Student: The target is a glutaredoxin from a flowering plant: MAMNKAKELVSTNPVVVFSKTSCPFCVKVKQLLNQLGAKYTTVELDTEKDGGEIQSALHEWTGQRTVPNVFIGGNHIGGCDKTTGMHQEGKLVPLLADAGAVASASASA

The starting binder is an antibody Fv: VH: QVQLVQSGAEVKKPGASVKVSCKASGYTNLRARMHWVRQAPGQGLEWMGYIRPVNGVTKYNEKFKGKATMTSDTSASTAYMELSSLRSDDTAVYYCARAPTGEKAFEYWGQGTTVTVSS VL: DIVMTQSPSTLSASVGDRVTITCKASQSISNDLAWYQQKPGKAPKLLISDATSLQSGVPSRFSGSGSGTEFTLTISSLQPDDFATYFCQQNDWLTSTFGQGTKLEIK

The predicted pose of the binder on its target:
Amino acid sequence: MAMNKAKELVSTNPVVVFSKTSCPFCVKVKQLLNQLGAKYTTVELDTEKDGGEIQSALHEWTGQRTVPNVFIGGNHIGGCDKTTGMHQEGKLVPLLADAGAVASASASA
Amino acid sequence: QVQLVQSGAEVKKPGASVKVSCKASGYTNLRARMHWVRQAPGQGLEWMGYIRPVNGVTKYNEKFKGKATMTSDTSASTAYMELSSLRSDDTAVYYCARAPTGEKAFEYWGQGTTVTVSS
Amino acid sequence: DIVMTQSPSTLSASVGDRVTITCKASQSISNDLAWYQQKPGKAPKLLISDATSLQSGVPSRFSGSGSGTEFTLTISSLQPDDFATYFCQQNDWLTSTFGQGTKLEIK
């Protein structure tokens, strides 16, 4: 079931970005995570066999229909604006560290 | 199904320490934090901090740094909170609490552990 | 650090009354607010998450509203089971703060 698959991914990976390969905002979020040296798992919904079902499950679960749909340490962060906003508030790097996604040598911010 | 069961009440003298346990049962998110909340007699709720058992990462409310130490034993599905150098104003009920995956609000609470510090 | 201020501290009311409890945040917290009910000797019970979302099994007479800095818990018609202490809580994924509580008493 797509709901259980989404929840399993979120609960077993430090960062999950539900994404589409054609999405500019998804690229922006990935670029930010890369700049911060974060480990993350990407699920490309436009190439996944059950991507539409997963996206519907995410909407039902979180209220968010759109991509990117970002989870850090099992926490639903939100989309591109929320993720970048948290970084601007100085909260994103601590959340990444809390989740174990940032290695100390690569955390240069 | 998700249950949080805490260790029993403790009576301690000033200067001692106490370690409260919180055992999680049922299926639990491996990334889930375990939060600790204090309630002094007749008072409100105070968030003390959390531990993320999967990696041992902790975050403390500044008020409780140096007083509280949070640890976990992932193989036993148990979180611990230790209070050091107890004083009479550490007398309180201590709760563990947890949010469901992806959520912030504490849906699951332990039954509470009363710690009484008396001379 | 975000301060959550509840009002009133104590509220006396009768069965059937409509009551409103307010929680103010010292800075905007968007909708990152929860409401809890606590009865003597019991752990708190989650009523509302994300300012307005009613938890499963919570009676529909409970509702939450607000965003930003001001939030309200409303009980539309008090029942005997509703006499308890109510707390609001903000949570920004890193830290959390509870309001000081509102005790709802039988008049």

Where do they meet?

Tutor: Numbering each chain sequentially, the binder's heavy chain (HC) covers target S11 to P14, W61, G73 and G74, and surrounds target D98. Its light chain (LC) meets target N75, K91, P94 and L95. All structures and binding changes here are computed, with nothing measured at the bench. Each round is compared with the baseline, the best design so far.

Student: Briefly: HC N29L+R31E and binding?

Tutor: Predicted to impair it greatly. HC N29 rests on target S11, while HC R31 touches target S11, N13 and P14 and hydrogen-bonds to the T12 backbone. The variant cannot be placed reliably, and neither replacement can be blamed alone.

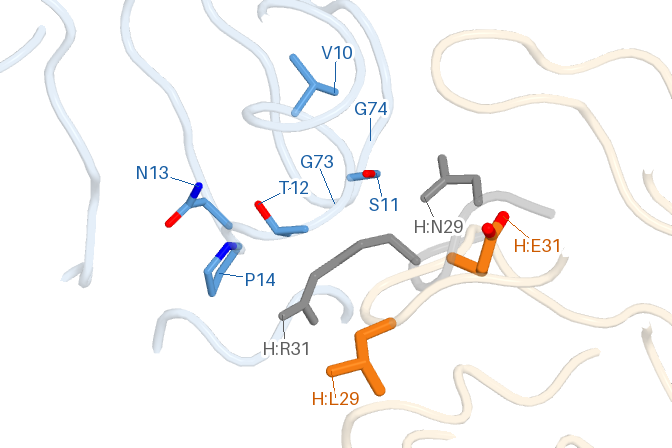
HC N29L+R31E near target S11 to P14, with old side chains gray, new ones orange and target residues blue. Here and below, any dashes link polar atoms that lie close in one sampled model; the description keeps to bonds found in a majority of the models.

Student: Is the HC Y50R variant predicted to be the better binder?

Tutor: No, predicted far worse. HC Y50 lies against target D98 and hydrogen-bonds to it. Arginine leaves the binding geometry uncertain; perhaps it crowds the positive charges of HC R33 and R52, which already pair with that aspartate.

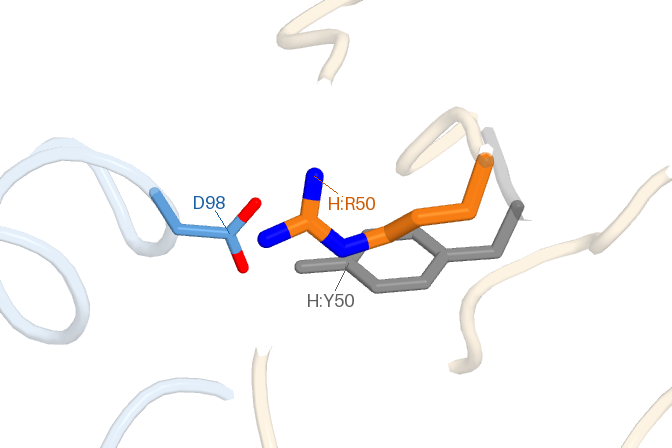
HC Y50R beside target D98.

Student: If HC R31L went in, would the complex be more or less stable?

Tutor: More stable, as modelled, so it enters the baseline. Leucine keeps target S11 and trades the T12, N13 and P14 contacts for G73. A compact nonpolar side chain may suit this uncharged patch.

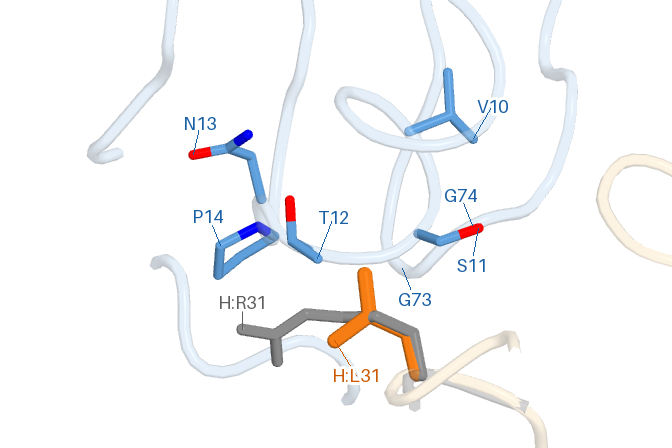
HC R31L near target S11 to P14 and G73.

Student: What's HC N55H likely to do to binding?

Tutor: Likely diminish it. Asparagine hydrogen-bonds to the target D98 backbone, whereas histidine finds no lasting partner. The ring probably cannot reproduce the small amide's geometry.

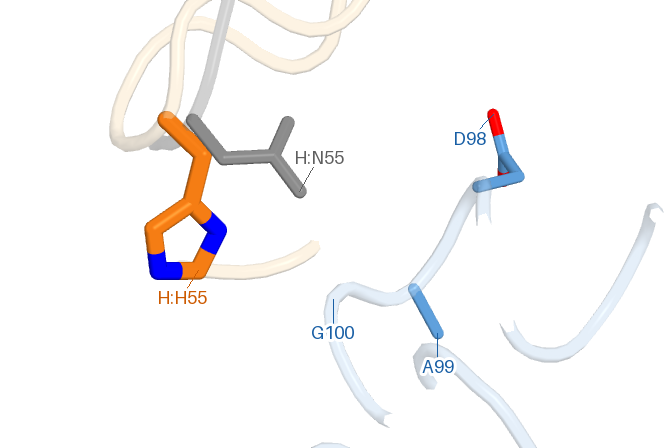
HC N55H beside target D98, A99 and G100.

Student: Does HC L30K+T101V bring about stronger binding than the baseline's?

Tutor: Yes, stronger binding is predicted, and both carry forward. HC L30 only grazes target S11 and T12, while K30 forms a backbone hydrogen bond with S11. HC V101 loses threonine's backbone bond to target W61 but nestles against W61 and G74. Either replacement could be responsible.

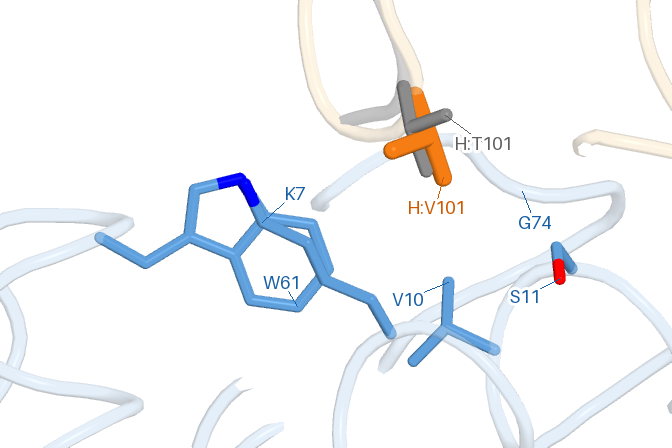
HC T101V near target W61 and G74.

Student: I'm deciding whether to order HC K30S+V101Q. Does it bind better or worse?

Tutor: Worse; predicted binding drops. Serine still bonds to target S11, and glutamine reaches target K7 but leaves G74. HC L31 and R52 also lose some packing, which may outweigh the new hydrogen bonds.

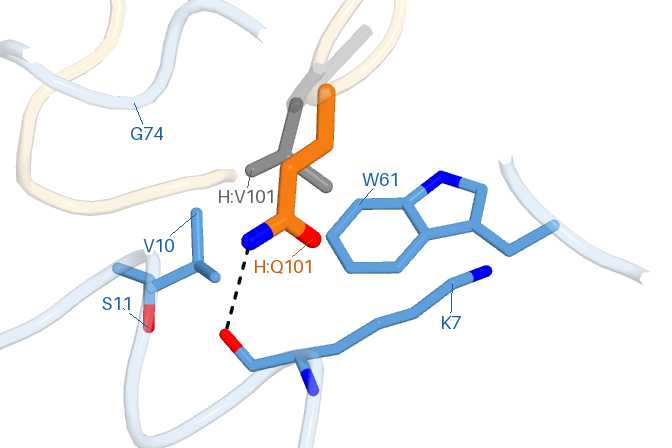
HC V101Q near target K7, W61 and G74.

Student: Briefly: HC N55Y + LC L94Y and binding?

Tutor: Expected to impair it severely. In the baseline, HC N55 bonds to target D98, and LC L94 sits against target K91, P94 and L95. No dependable arrangement emerges with the tyrosines, so excess bulk is only a guess.

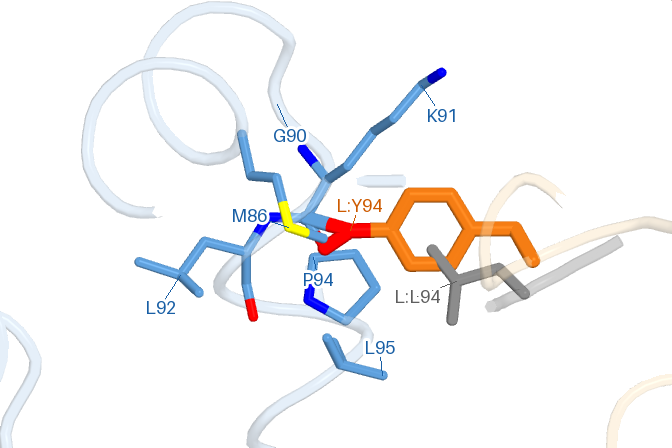
LC L94Y among target K91, P94 and L95.

Student: Is HC R52L+N55K predicted to be the better binder?

Tutor: No, predicted much worse. Leucine still touches target D98 but cannot supply arginine's salt bridge or its hydrogen bonds to the G73 and D98 backbones. Lysine exchanges asparagine's D98 bond for contact with target G100. Dismantling this polar network probably explains the drop.

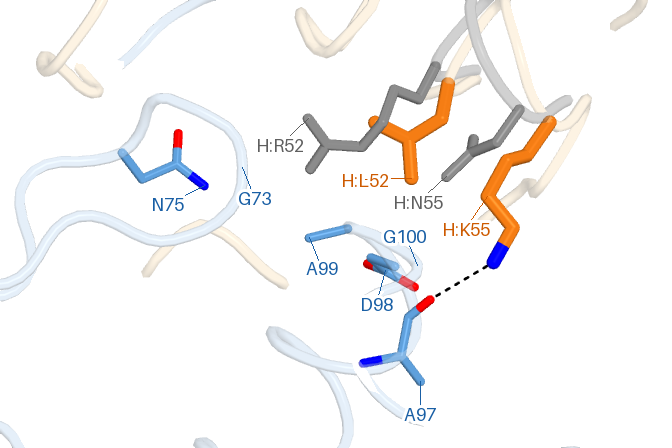
HC R52L+N55K near target G73, D98 and G100.

Student: With HC N55H+G102T, would the complex be more or less stable?

Tutor: Less stable, by prediction. Histidine again loses the target D98 bond, merely brushing A99. Threonine leans on target W61 and T62 but lacks glycine's backbone bond to G74. Histidine is unfavorable alone, so threonine's share is unclear.

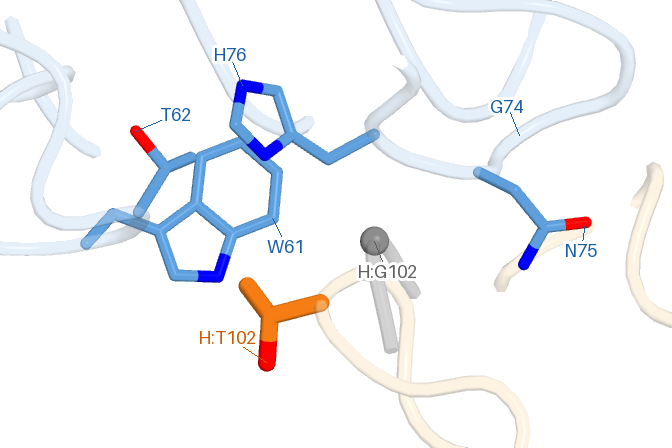
HC G102T near target W61, T62 and G74.

Student: What's HC V101L + LC L94K likely to do?

Tutor: Likely diminish binding. HC L101 adds contacts with target K7, V10 and S11, but LC K94 only skims target P94, and the salt bridge from LC D92 to target K91 disappears. Lysine seems ill suited to a nonpolar patch beside another lysine.

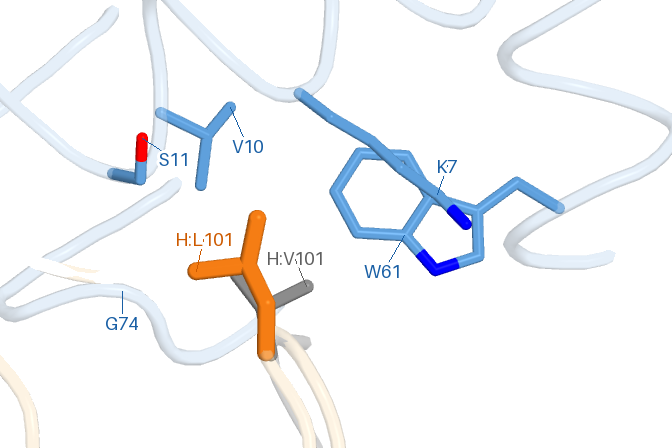
HC V101L among target K7, V10, S11 and W61.

Student: Does HC L31P + LC L94V bring about stronger binding?

Tutor: No, modelled binding weakens sharply, with no trustworthy structure to inspect. In this baseline, HC L31 makes a backbone bond with target S11. Proline may distort that loop, or valine may be too short for the patch around target P94.

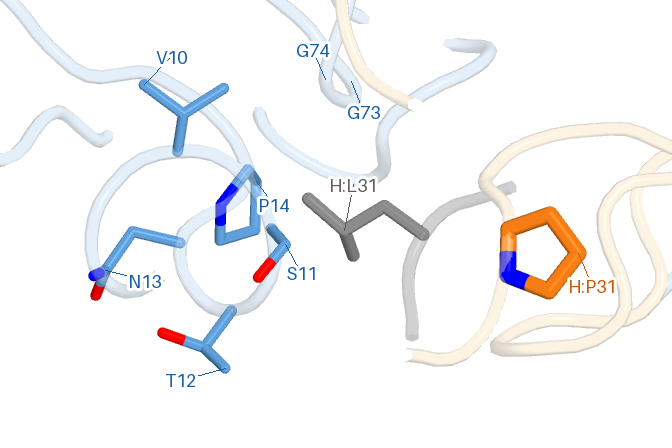
HC L31P, laid onto the earlier design's pose, near target S11 to P14.

Student: Suppose I order HC V57K. Better or worse than the baseline?

Tutor: Neither; it is predicted to be about the same, so valine stays. Both side chains touch target D98, and lysine gains no salt bridge despite its opposite charge.

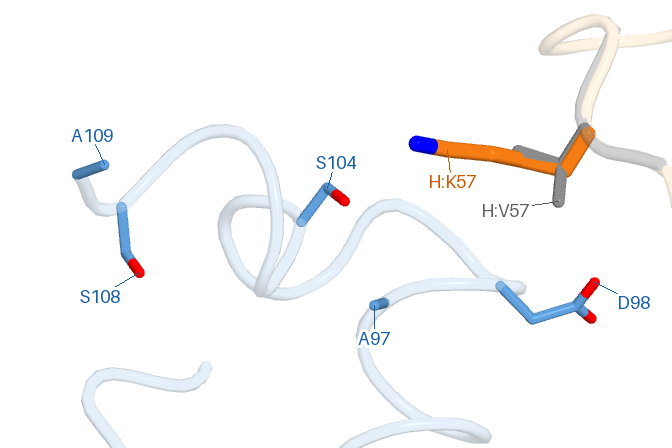
HC V57K beside target A97 and D98.

Student: Briefly: HC R52Y + LC L94Y and binding?

Tutor: Predicted to impair it heavily, leaving the complex's geometry unresolved. Tyrosine cannot replace arginine's salt bridge to target D98. However, LC L94Y appears in an earlier steep loss too, so either could matter.

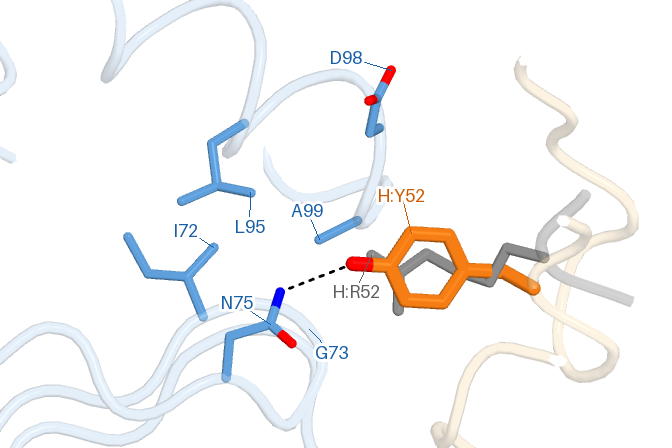
HC R52Y near target G73 and D98.

Student: Is HC G102D predicted to be the better binder?

Tutor: No, predicted far worse. Aspartate keeps the backbone bond to target G74 and adds W61 and H76 contacts, so the local contacts don't explain it. Burying a charge may be costly, and LC D92 also loses target K91.

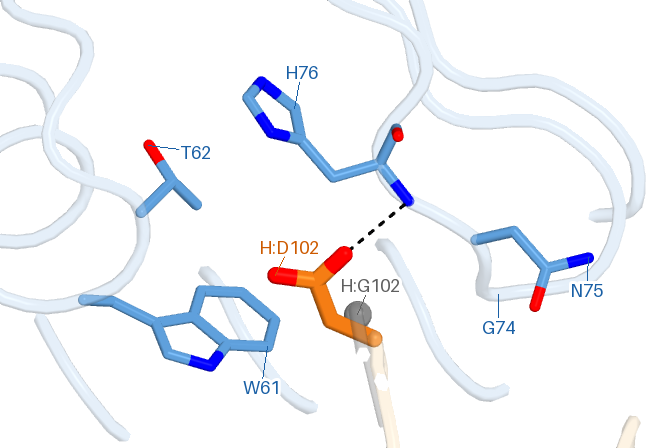
HC G102D near target W61, G74 and H76.

Student: If HC V101E + LC W93Y went in, would the complex be more or less stable?

Tutor: Less stable, as computed. Glutamate trades target G74 for K7 without forming a salt bridge. Tyrosine retains much of tryptophan's packing, adding target M86 and a bond to H76. HC K30 loses its bond to target S11, which may contribute.

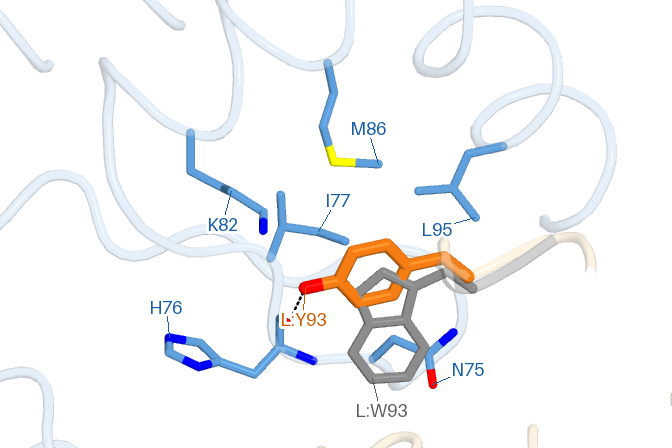
LC W93Y near target N75 to I77, M86 and L95.

Student: What's HC R33S likely to do to binding?

Tutor: Likely diminish it. Arginine forms a salt bridge with target D98, while the short, neutral serine makes no persistent contact. That lost pairing is the probable cause.

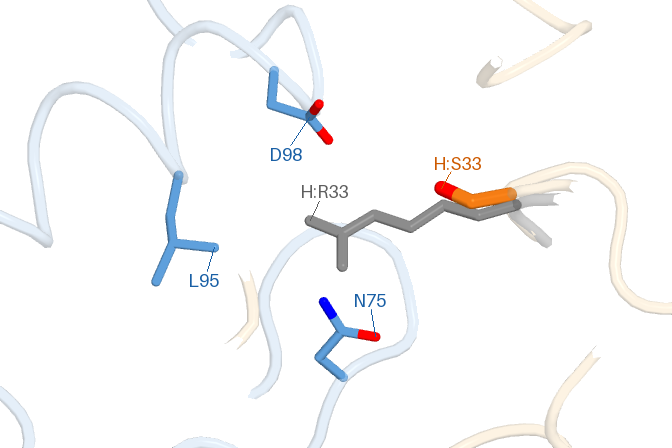
HC R33S near target N75, L95 and D98.

Student: Does HC E103G + LC W93L bring about stronger binding?

Tutor: Yes, stronger binding is predicted, and both join the baseline. HC E103 has no regular partner, whereas glycine's backbone bonds to target N75. HC V101 and G102 gain backbone bonds to target W61 and H76, respectively. LC L93 keeps target N75 and L95 but releases H76 and I77. Together, the smaller residues may let the HC loop settle closer.

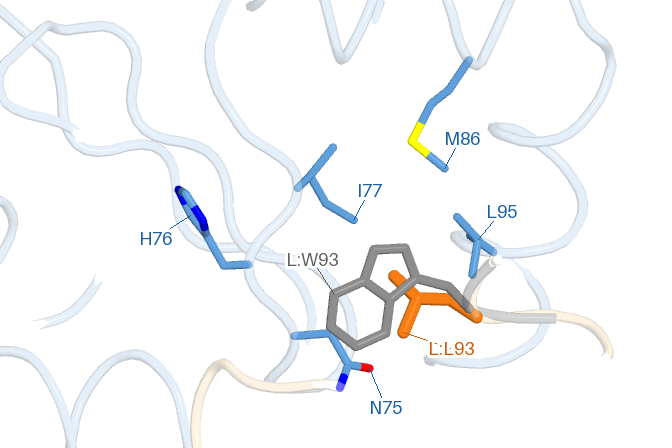
LC W93L near target N75 to I77 and L95.

Student: And if I order HC V101Y, does it bind better or worse?

Tutor: Worse; expected binding drops. Tyrosine keeps target W61 but swaps S11 for K7, and HC K30 loses its S11 bond. The large ring may displace the neighboring loop.

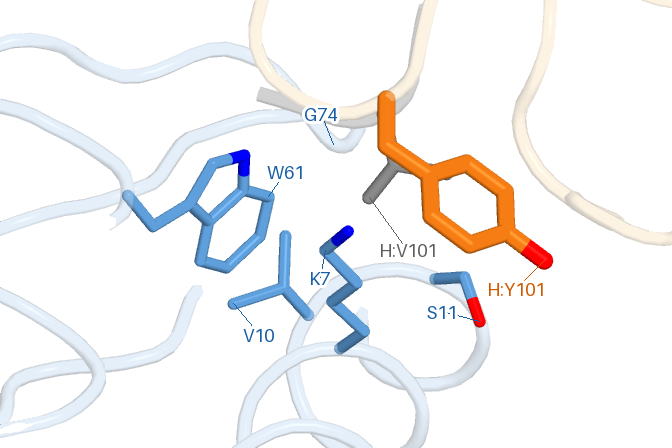
HC V101Y near target K7, S11 and W61.

Student: Which design comes out best overall?

Tutor: The one carrying HC L30K+R31L+T101V+E103G and LC W93L, confidently modelled and predicted to bind far better than the start: VH: QVQLVQSGAEVKKPGASVKVSCKASGYTNKLARMHWVRQAPGQGLEWMGYIRPVNGVTKYNEKFKGKATMTSDTSASTAYMELSSLRSDDTAVYYCARAPVGGKAFEYWGQGTTVTVSS VL: DIVMTQSPSTLSASVGDRVTITCKASQSISNDLAWYQQKPGKAPKLLISDATSLQSGVPSRFSGSGSGTEFTLTISSLQPDDFATYFCQQNDLLTSTFGQGTKLEIK

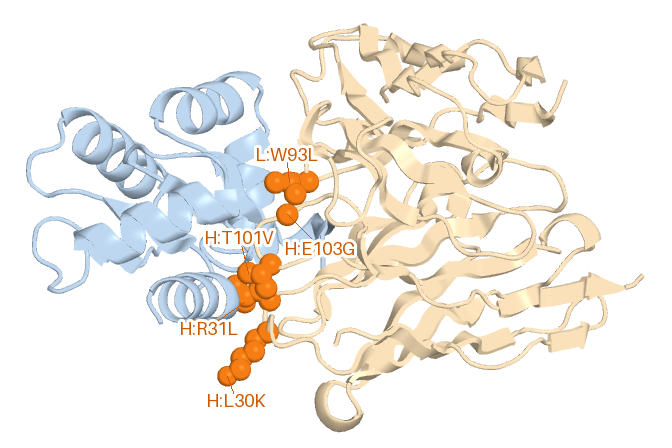
The final complex, with the target pale blue, the binder pale orange and changed side chains as orange spheres.

Student: So what does this target want from a binder?

Tutor: The predictions favor a precise network around target D98: arginines at HC 33 and 52 for salt bridges, with HC Y50 and N55 for hydrogen bonds. HC 57 accepts valine or lysine.

Near target S11 and W61, they favor modest nonpolar side chains, HC L31 and V101, alongside the backbone bond from HC K30. Glycines at HC 102 and 103 suit backbone bonding along target G74 to H76. Leucines at LC 93 and 94 cover the patch around target L95, while LC D32 and D92 pair with target K82 and K91.

They argue against disturbing the D98 network or putting aspartate at HC 102. Larger residues at HC 101 and replacements of LC L94 also look unfavorable, though that evidence comes mostly from paired changes. Extra contacts alone are no reason to expect tighter binding.